The starting design is a nanobody set against a response regulatory domain-containing protein. It sits on a helical patch of the target and its neighboring loops, using framework residues as well as all three CDRs.

Target: MKKKLNCVLLVDDDKGTNFINQMIIKKADVAERIQTVLNGREALDFITNKGKYESAGDVFPQPMLTLLDINMPVMDGWEFLEAYHALEEHQKGKIIIVMLTTSLNPDDKTRAEGISEVSDFKNKPLSHEAFADIIKTHFPECF

Starting nanobody: EVQLVESGGGVVQPGGSLRLSCVASRIRVADVSTAWYRQTPGNQRDWLATIAPGGETAYADSVKGRFTVSRDNAKNTVYLQMNSLRPEDTALYYCRDYSHDYWGQGTLVTVSS

This is the structural model for those sequences.
């Protein structure tokens, strides 16, 4: 029996990109919920249930997978990772973080590989094949 | 190299219509997602509409019901049909290829009151 992810968090300031990534994830049918946010601050607030994600009856689910863009306003992907690293362990959970980039800049890849919270690094836009690879690699129970 | 060339912009009265074209080369519009954006002076580019390879479309709330994105694979062209135009639709309009962050040079739409 396939197991579904409780929530996939999409972090990208571009609503068009979020639409495309949602379509790919919906077609794969591996997630109960897809949540989009537009910058690293909103992503941090979602993960820690702060700001507009504070709920009086229900807690927004901590995502099992976060797809994180690098270049964003307010708080970029690198600034998000610094803030995420500083959280207490119970706030982090077991979130798989995959960074997405539009470039094959080896400096970005090397930097990401040096961050223990980053589980994977993929090109943007997400393809069906790249997303399947992420799920197969990090969530084999979903097959 | 991928090229996207927008055309069809111009001056139109409020309530009028325009159809923008985005002609692609070195990619097949049938195989990629293409989006339309616009930019006013001093502001960031705003996403307007996307058409996916399978023909699915999505629209920003500000243009839903007034703008329609479509594609002609034989001409390798993506269109944006803009109806019921308003002065706030005045902007430089871009098409974007989603395979990587590539943009056309833009076409200007002016809606004069």
């Amino acid at each position: 029996m396939k197991k579904k992810l409780n929530c996939v968090l999409l972090v990208d300031d571009d609503k068009g990109t979020n639409f495309i990534n949602q379509m790919i994830i919906k077609k794969a049918d591996v997630a109960e919920r897809i949540q989009t946010v537009l910058n690293g601050r909103e992503a941090l607030d979602f993960i820690t249930n702060k700001g507009k994600y504070e709920s009086a009856g229900d807690v927004f689910p901590q995502p099992m997978l976060t797809l994180l863009d690098i270049n964003m306003p307010v708080m970029d992907g690198w600034e998000f990772l610094e803030a995420y690293h500083a959280l207490e362990e119970h706030q982090k959970g077991k979130i798989i973080i995959v960074m997405l980039t539009t470039s094959l800049n080896p400096d970005d890849k090397t930097r990401a590989e040096g961050i223990s919270e980053v589980s994977d690094f993929k090109n943007k836009p997400l393809s069906h094949e790249a997303f399947a690879d992420i799920i197969k690699t990090h969530f084999p129970e979903c097959f | 190299e991928v090229q996207l060339v927008e055309s069809g912009g111009g001056v139109v009265q409020p309530g009028g219509s325009l159809r923008l074209s985005c002609v692609a080369s070195r990619i097949r519009v049938a195989d990629v997602s293409t989006a339309w954006y616009r930019q006013t002076p001093g502001n960031q580019r705003d996403w307007l509409a996307t058409i996916a390879p399978g023909g699915e479309t999505a629209y920003a709330d500000s243009v839903k019901g007034r703008f329609t994105v479509s594609r002609d694979n034989a001409k390798n062209t993506v269109y944006l049909q803009m109806n019921s135009l308003r002065p706030e639709d005045t902007a430089l309009y871009y098409c974007r290829d989603y395979s990587h962050d590539y943009w056309g040079q833009g076409t200007l739409v002016t809606v004069s009151s």

Residues are numbered sequentially along each chain, not by an antibody scheme. All structures and binding outcomes here are computed predictions; none has been measured.

At one end of the site, the target's D14 takes a hydrogen bond from framework Y37 and forms a salt bridge with R96 of CDR3. Framework W47 lies against the target's K15 and G16. Y98 of CDR3 hydrogen-bonds to the backbone of the target's G16 and T17 and also rests on its I20, as does S33 of CDR1. In CDR2, T50 and A58 meet the target's F19, while A52 and E56 meet its M23. Each round mutates the best design so far, called the parent.

## Round 1: A58I

The A58I variant's affinity is estimated to be lower than the parent's. Alanine's methyl group sits against the target's F19, whereas the isoleucine variant cannot be placed reliably on the target. A larger hydrophobic group might seem a natural partner for phenylalanine, but there may be no room for it. The parent stays.

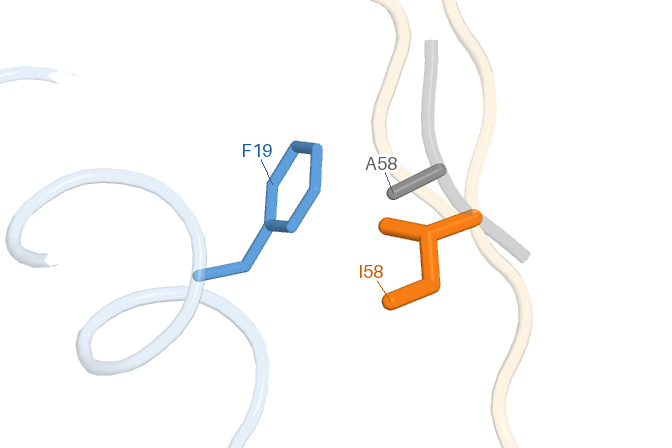
A58I beside the target's F19, with the old side chain in gray, the new one in orange and target residues in blue. Throughout, dashed lines are the polar contacts of just the one model drawn; the text counts only contacts that most of the models share.

## Round 2: E56Y, T57D and R96W

According to the structural model, E56Y, T57D and R96W together greatly decrease binding. In the parent, E56 contacts the target's M23, T57 grazes F19, and R96 pairs with D14. The variant has no dependable bound arrangement. Tryptophan cannot form the salt bridge, which may contribute, but the three mutations cannot be judged separately. All are dropped.

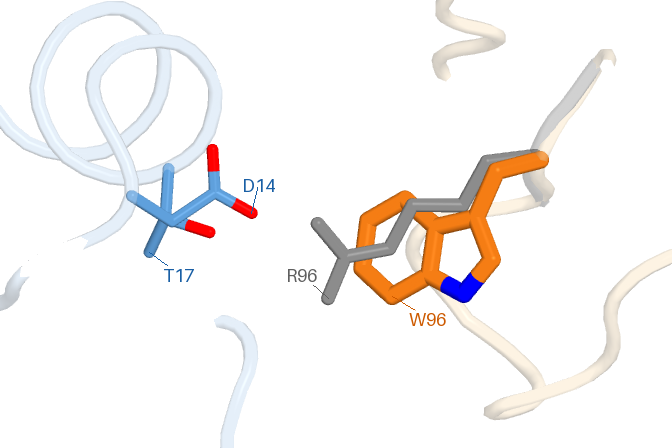
R96W near the target's D14 and T17, with the variant laid onto the parent's pose.

## Round 3: Y98F

If Y98F is introduced, the prediction is essentially no change in binding. Removing the hydroxyl costs the hydrogen bonds to the target's G16 and T17 backbone, but the ring still lies against G16, T17 and I20 and now also meets P125. This suggests that ring packing matters more than those bonds. The parent keeps Y98.

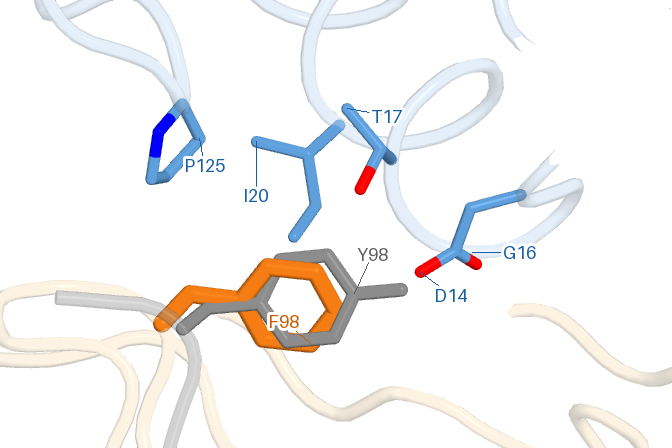
Y98F among the target's D14, G16, T17, I20 and P125.

## Round 4: Y98V

The computed verdict on Y98V is detrimental. Tyrosine spans the target's G16, T17 and I20; with valine, the model cannot settle on a placement. A short, branched side chain probably cannot cover the same surface, hydrophobic though it is. Y98 remains.

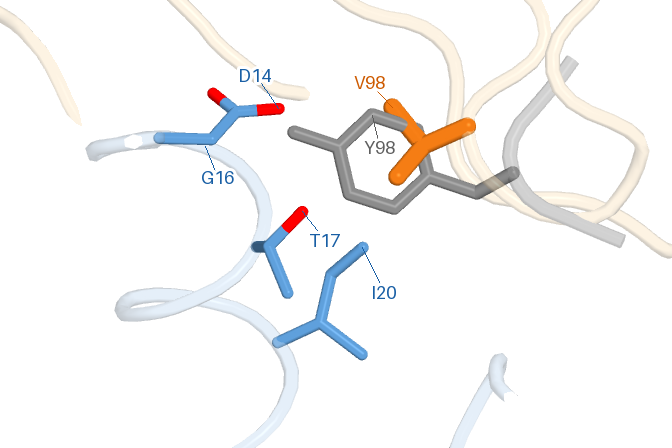
Y98V near the target's D14, G16, T17 and I20.

## Round 5: S99G

S99G is estimated to bind more weakly than the parent. This CDR3 serine only brushes the target's P125, yet without it the docking becomes uncertain. So small a contact hardly explains the result, though glycine may loosen the loop. The mutation is discarded.

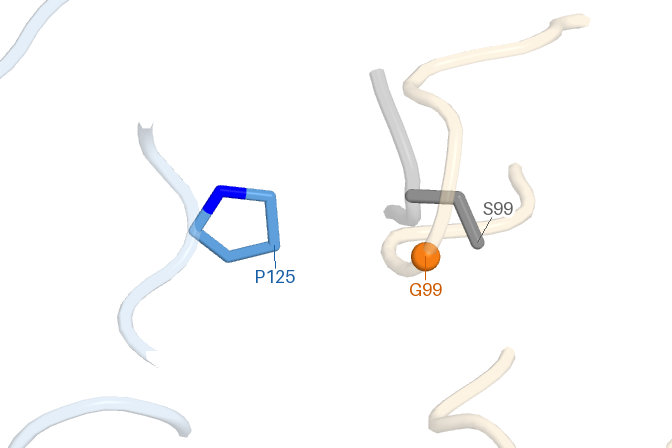
S99G beside the target's P125.

## Round 6: S99F

The model has S99F decreasing binding. An aromatic ring could in principle build on serine's light contact with the target's P125, but no trustworthy complex emerges. With both smaller and larger replacements faring worse, serine may suit the local shape of CDR3. It stays.

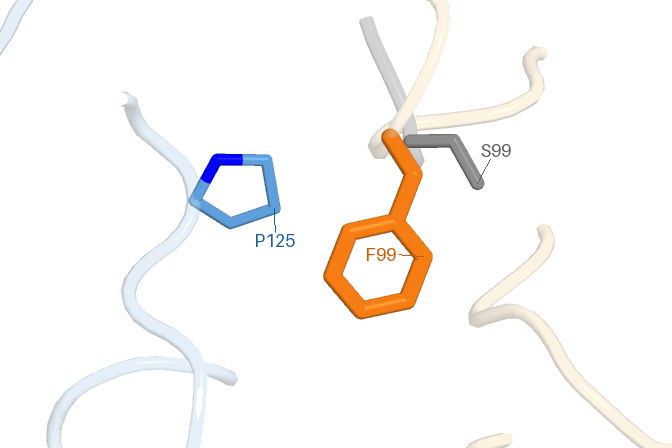
S99F beside the target's P125.

## Round 7: T50V

With T50V, binding is expected to stay about the same. Valine has nearly threonine's shape, with a methyl replacing the hydroxyl. It retains the contact with the target's F19 and adds one with I20, so the hydroxyl appears dispensable. The extra contact brings no clear gain, and T50 is kept.

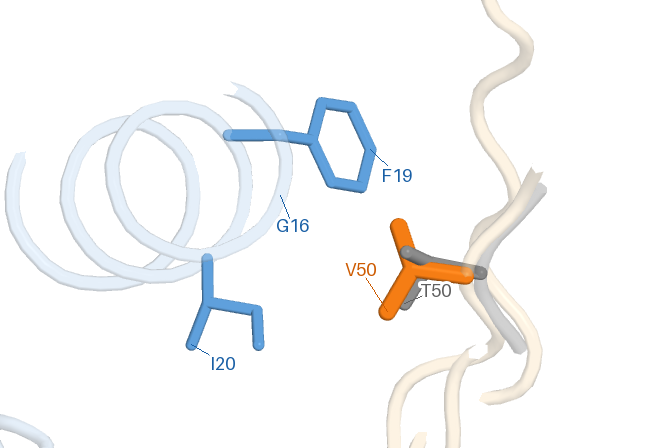
T50V among the target's G16, F19 and I20.

## Round 8: H100L

H100L comes out as detrimental to predicted binding. This CDR3 histidine has no consistent contact with the target, and the leucine variant's position is unresolved. The contacts offer no explanation, and the parent stands.

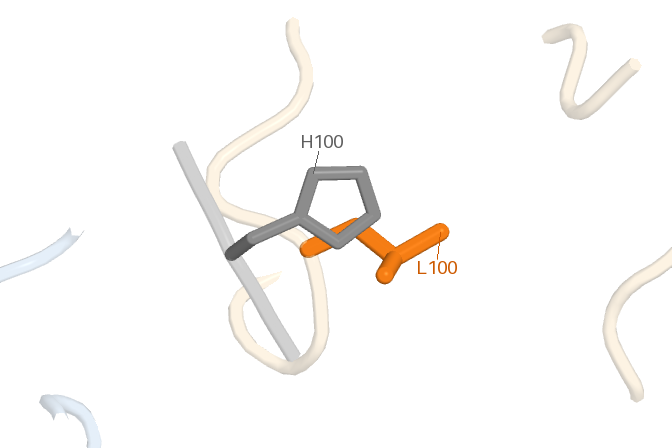
H100L, with the variant laid onto the parent's pose and no target residue close enough to be drawn.

## Round 9: Y98H

The Y98H variant's estimated affinity falls below the parent's. Tyrosine's contacts with the target's G16, T17 and I20 give way to an uncertain binding mode. Histidine keeps a ring, but a smaller, more polar one, which may cover this surface less well in the present parent. Y98 is retained.

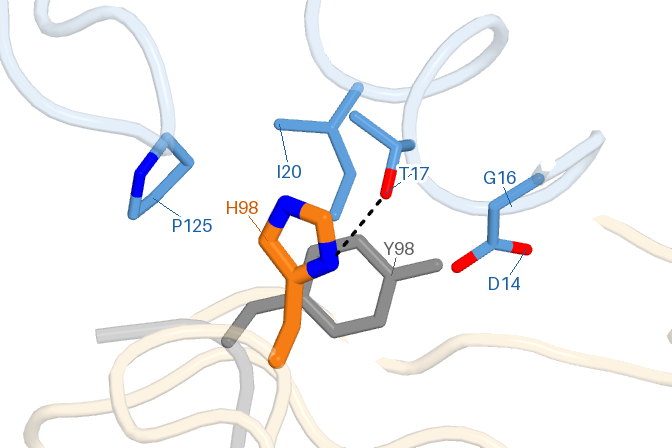
Y98H among the target's D14, G16, T17, I20 and P125.

## Round 10: R96E

According to the model, R96E sharply decreases binding. Arginine forms a salt bridge with the target's D14; the glutamate variant finds no convincing placement. Reversing the charge would put two carboxylates close together, so repulsion is a likely cause, beyond the loss of the bridge. R96 stays.

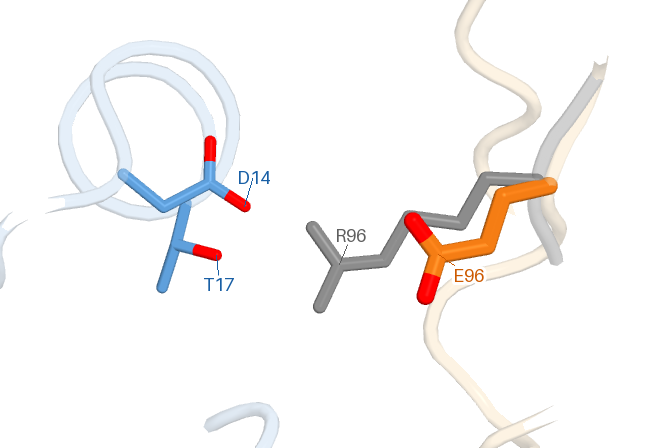
R96E near the target's D14 and T17, with the variant laid onto the parent's pose.

## Round 11: A52L

Introducing A52L is predicted to improve binding. Alanine reaches only the target's M23, while leucine touches both M23 and F19. Two other contacts fade, binder S33 with I20 and binder E56 with M23, but bridging two hydrophobic side chains apparently outweighs them. The L52 variant becomes the parent.

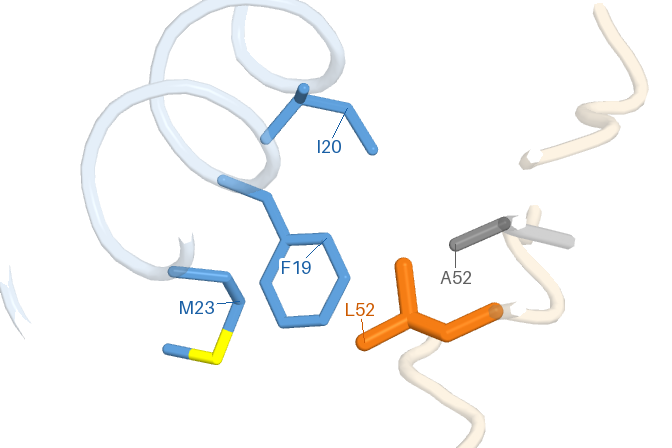
A52L among the target's F19, I20 and M23.

## Round 12: A58G

For A58G, the computed verdict is beneficial. Without the methyl group, position 58 only skims the target's F19, and the binder's W47 gains a contact with that ring. Removing bulk plausibly lets F19 settle against the tryptophan, which also fits the result with isoleucine. G58 is carried forward with L52.

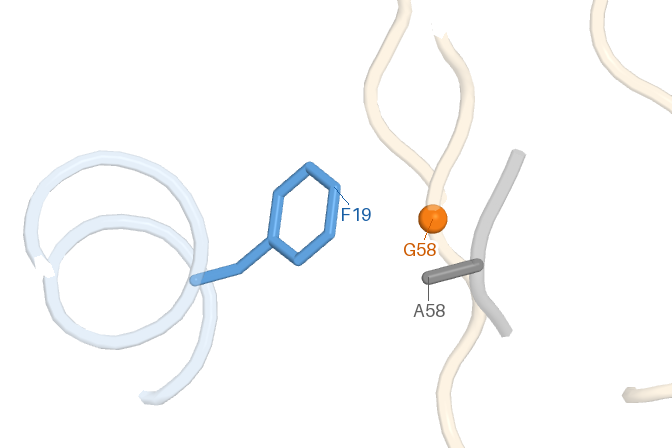
A58G beside the target's F19.

## Round 13: S33P, R96Q and Y98H

The variant combining S33P, R96Q and Y98H has a higher estimated affinity than the parent. Proline rests against the target's I20, which S33 by now hardly reaches. Glutamine gives up the salt bridge to D14 and makes no lasting contact. Y98, in this parent touching G16 and I20, becomes a histidine against T17, I20 and P125.

No single mutation can take the credit. Y98H alone is predicted to weaken an earlier parent, so its effect may depend on its surroundings, or the other mutations may offset it. The salt bridge evidently is not essential in this combination. All three are carried forward.

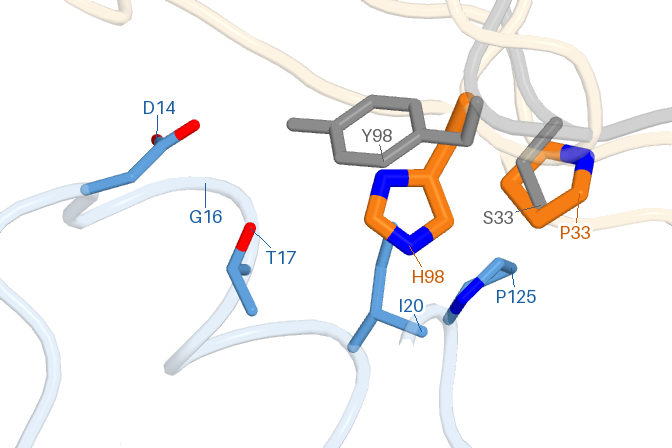
Y98H and S33P near the target's D14, G16, T17, I20 and P125.

## Round 14: G58K

In the structural model, G58K greatly decreases binding. Lysine makes fuller contact with the target's F19 than glycine does, but the binder's W47 loses F19, T50 loses I20, and L52 loses M23. The long, charged side chain seems to wedge the surfaces apart, gaining a contact at its neighbors' expense. G58 stays.

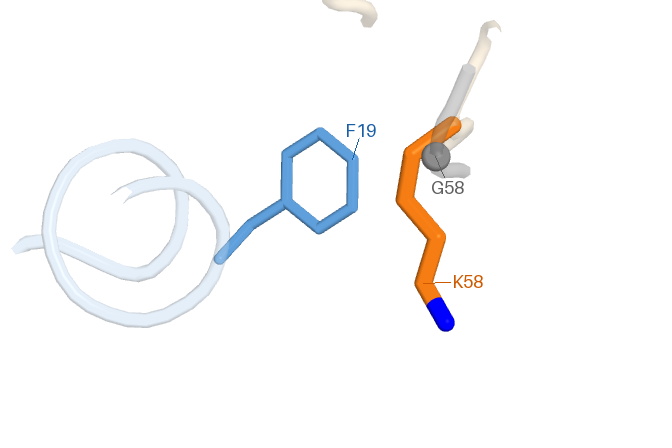
G58K beside the target's F19.

## Round 15: T50E

If T50E is introduced, the prediction is a large impairment. Glutamate touches the target's F19 and I20, just as threonine does in this parent. Elsewhere, the binder's E56 trades M23 for a salt bridge with the target's K27, and H98 shifts from P125 to G16. The likely cost is burying a charge against hydrophobic side chains, a penalty that valine avoids. T50 is kept.

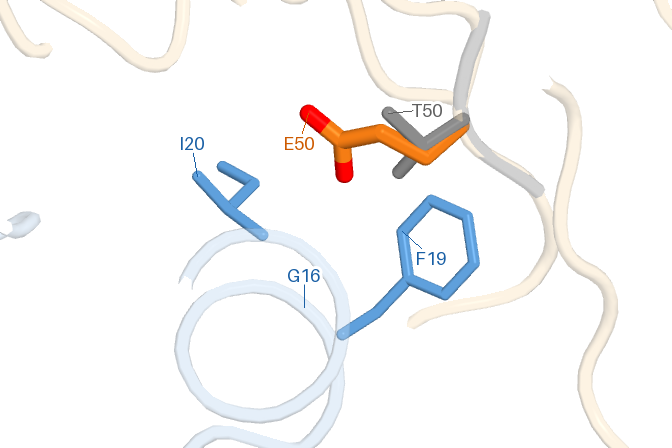
T50E among the target's G16, F19 and I20.

## The final design and what the target wants

The best design is the round 13 variant, carrying S33P, A52L, A58G, R96Q and Y98H. It is predicted to bind far better than the starting design, and its interface is modelled with confidence.

Final nanobody: EVQLVESGGGVVQPGGSLRLSCVASRIRVADVPTAWYRQTPGNQRDWLATILPGGETGYADSVKGRFTVSRDNAKNTVYLQMNSLRPEDTALYYCQDHSHDYWGQGTLVTVSS

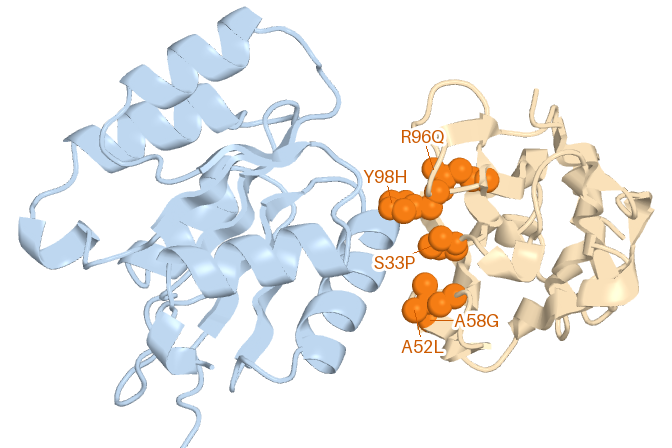
The whole final complex, with the target in pale blue, the binder in pale orange and the side chains that differ from the start as orange spheres.

The predictions favor close, largely nonpolar coverage of the target's F19, I20 and M23. On the binder, that means leucine at 52 to span F19 and M23, a compact uncharged residue at 50, and glycine at 58, which appears to let W47 reach F19. P33 on I20 and E56 on M23 complete this patch, though neither is tested alone. Framework Y37, never varied, holds the hydrogen bond to the target's D14.

In CDR3, the predictions favor a ring at 98 over the target's T17 and I20: tyrosine or phenylalanine in the starting design, histidine only in the final combination. Position 96 accommodates arginine or, in that combination, neutral glutamine, and S99 and H100 fare better than the replacements tried. The changes to avoid are bulk at 58, valine at 98, and negative charge at 50 or 96, where it would face the hydrophobic patch or the target's D14.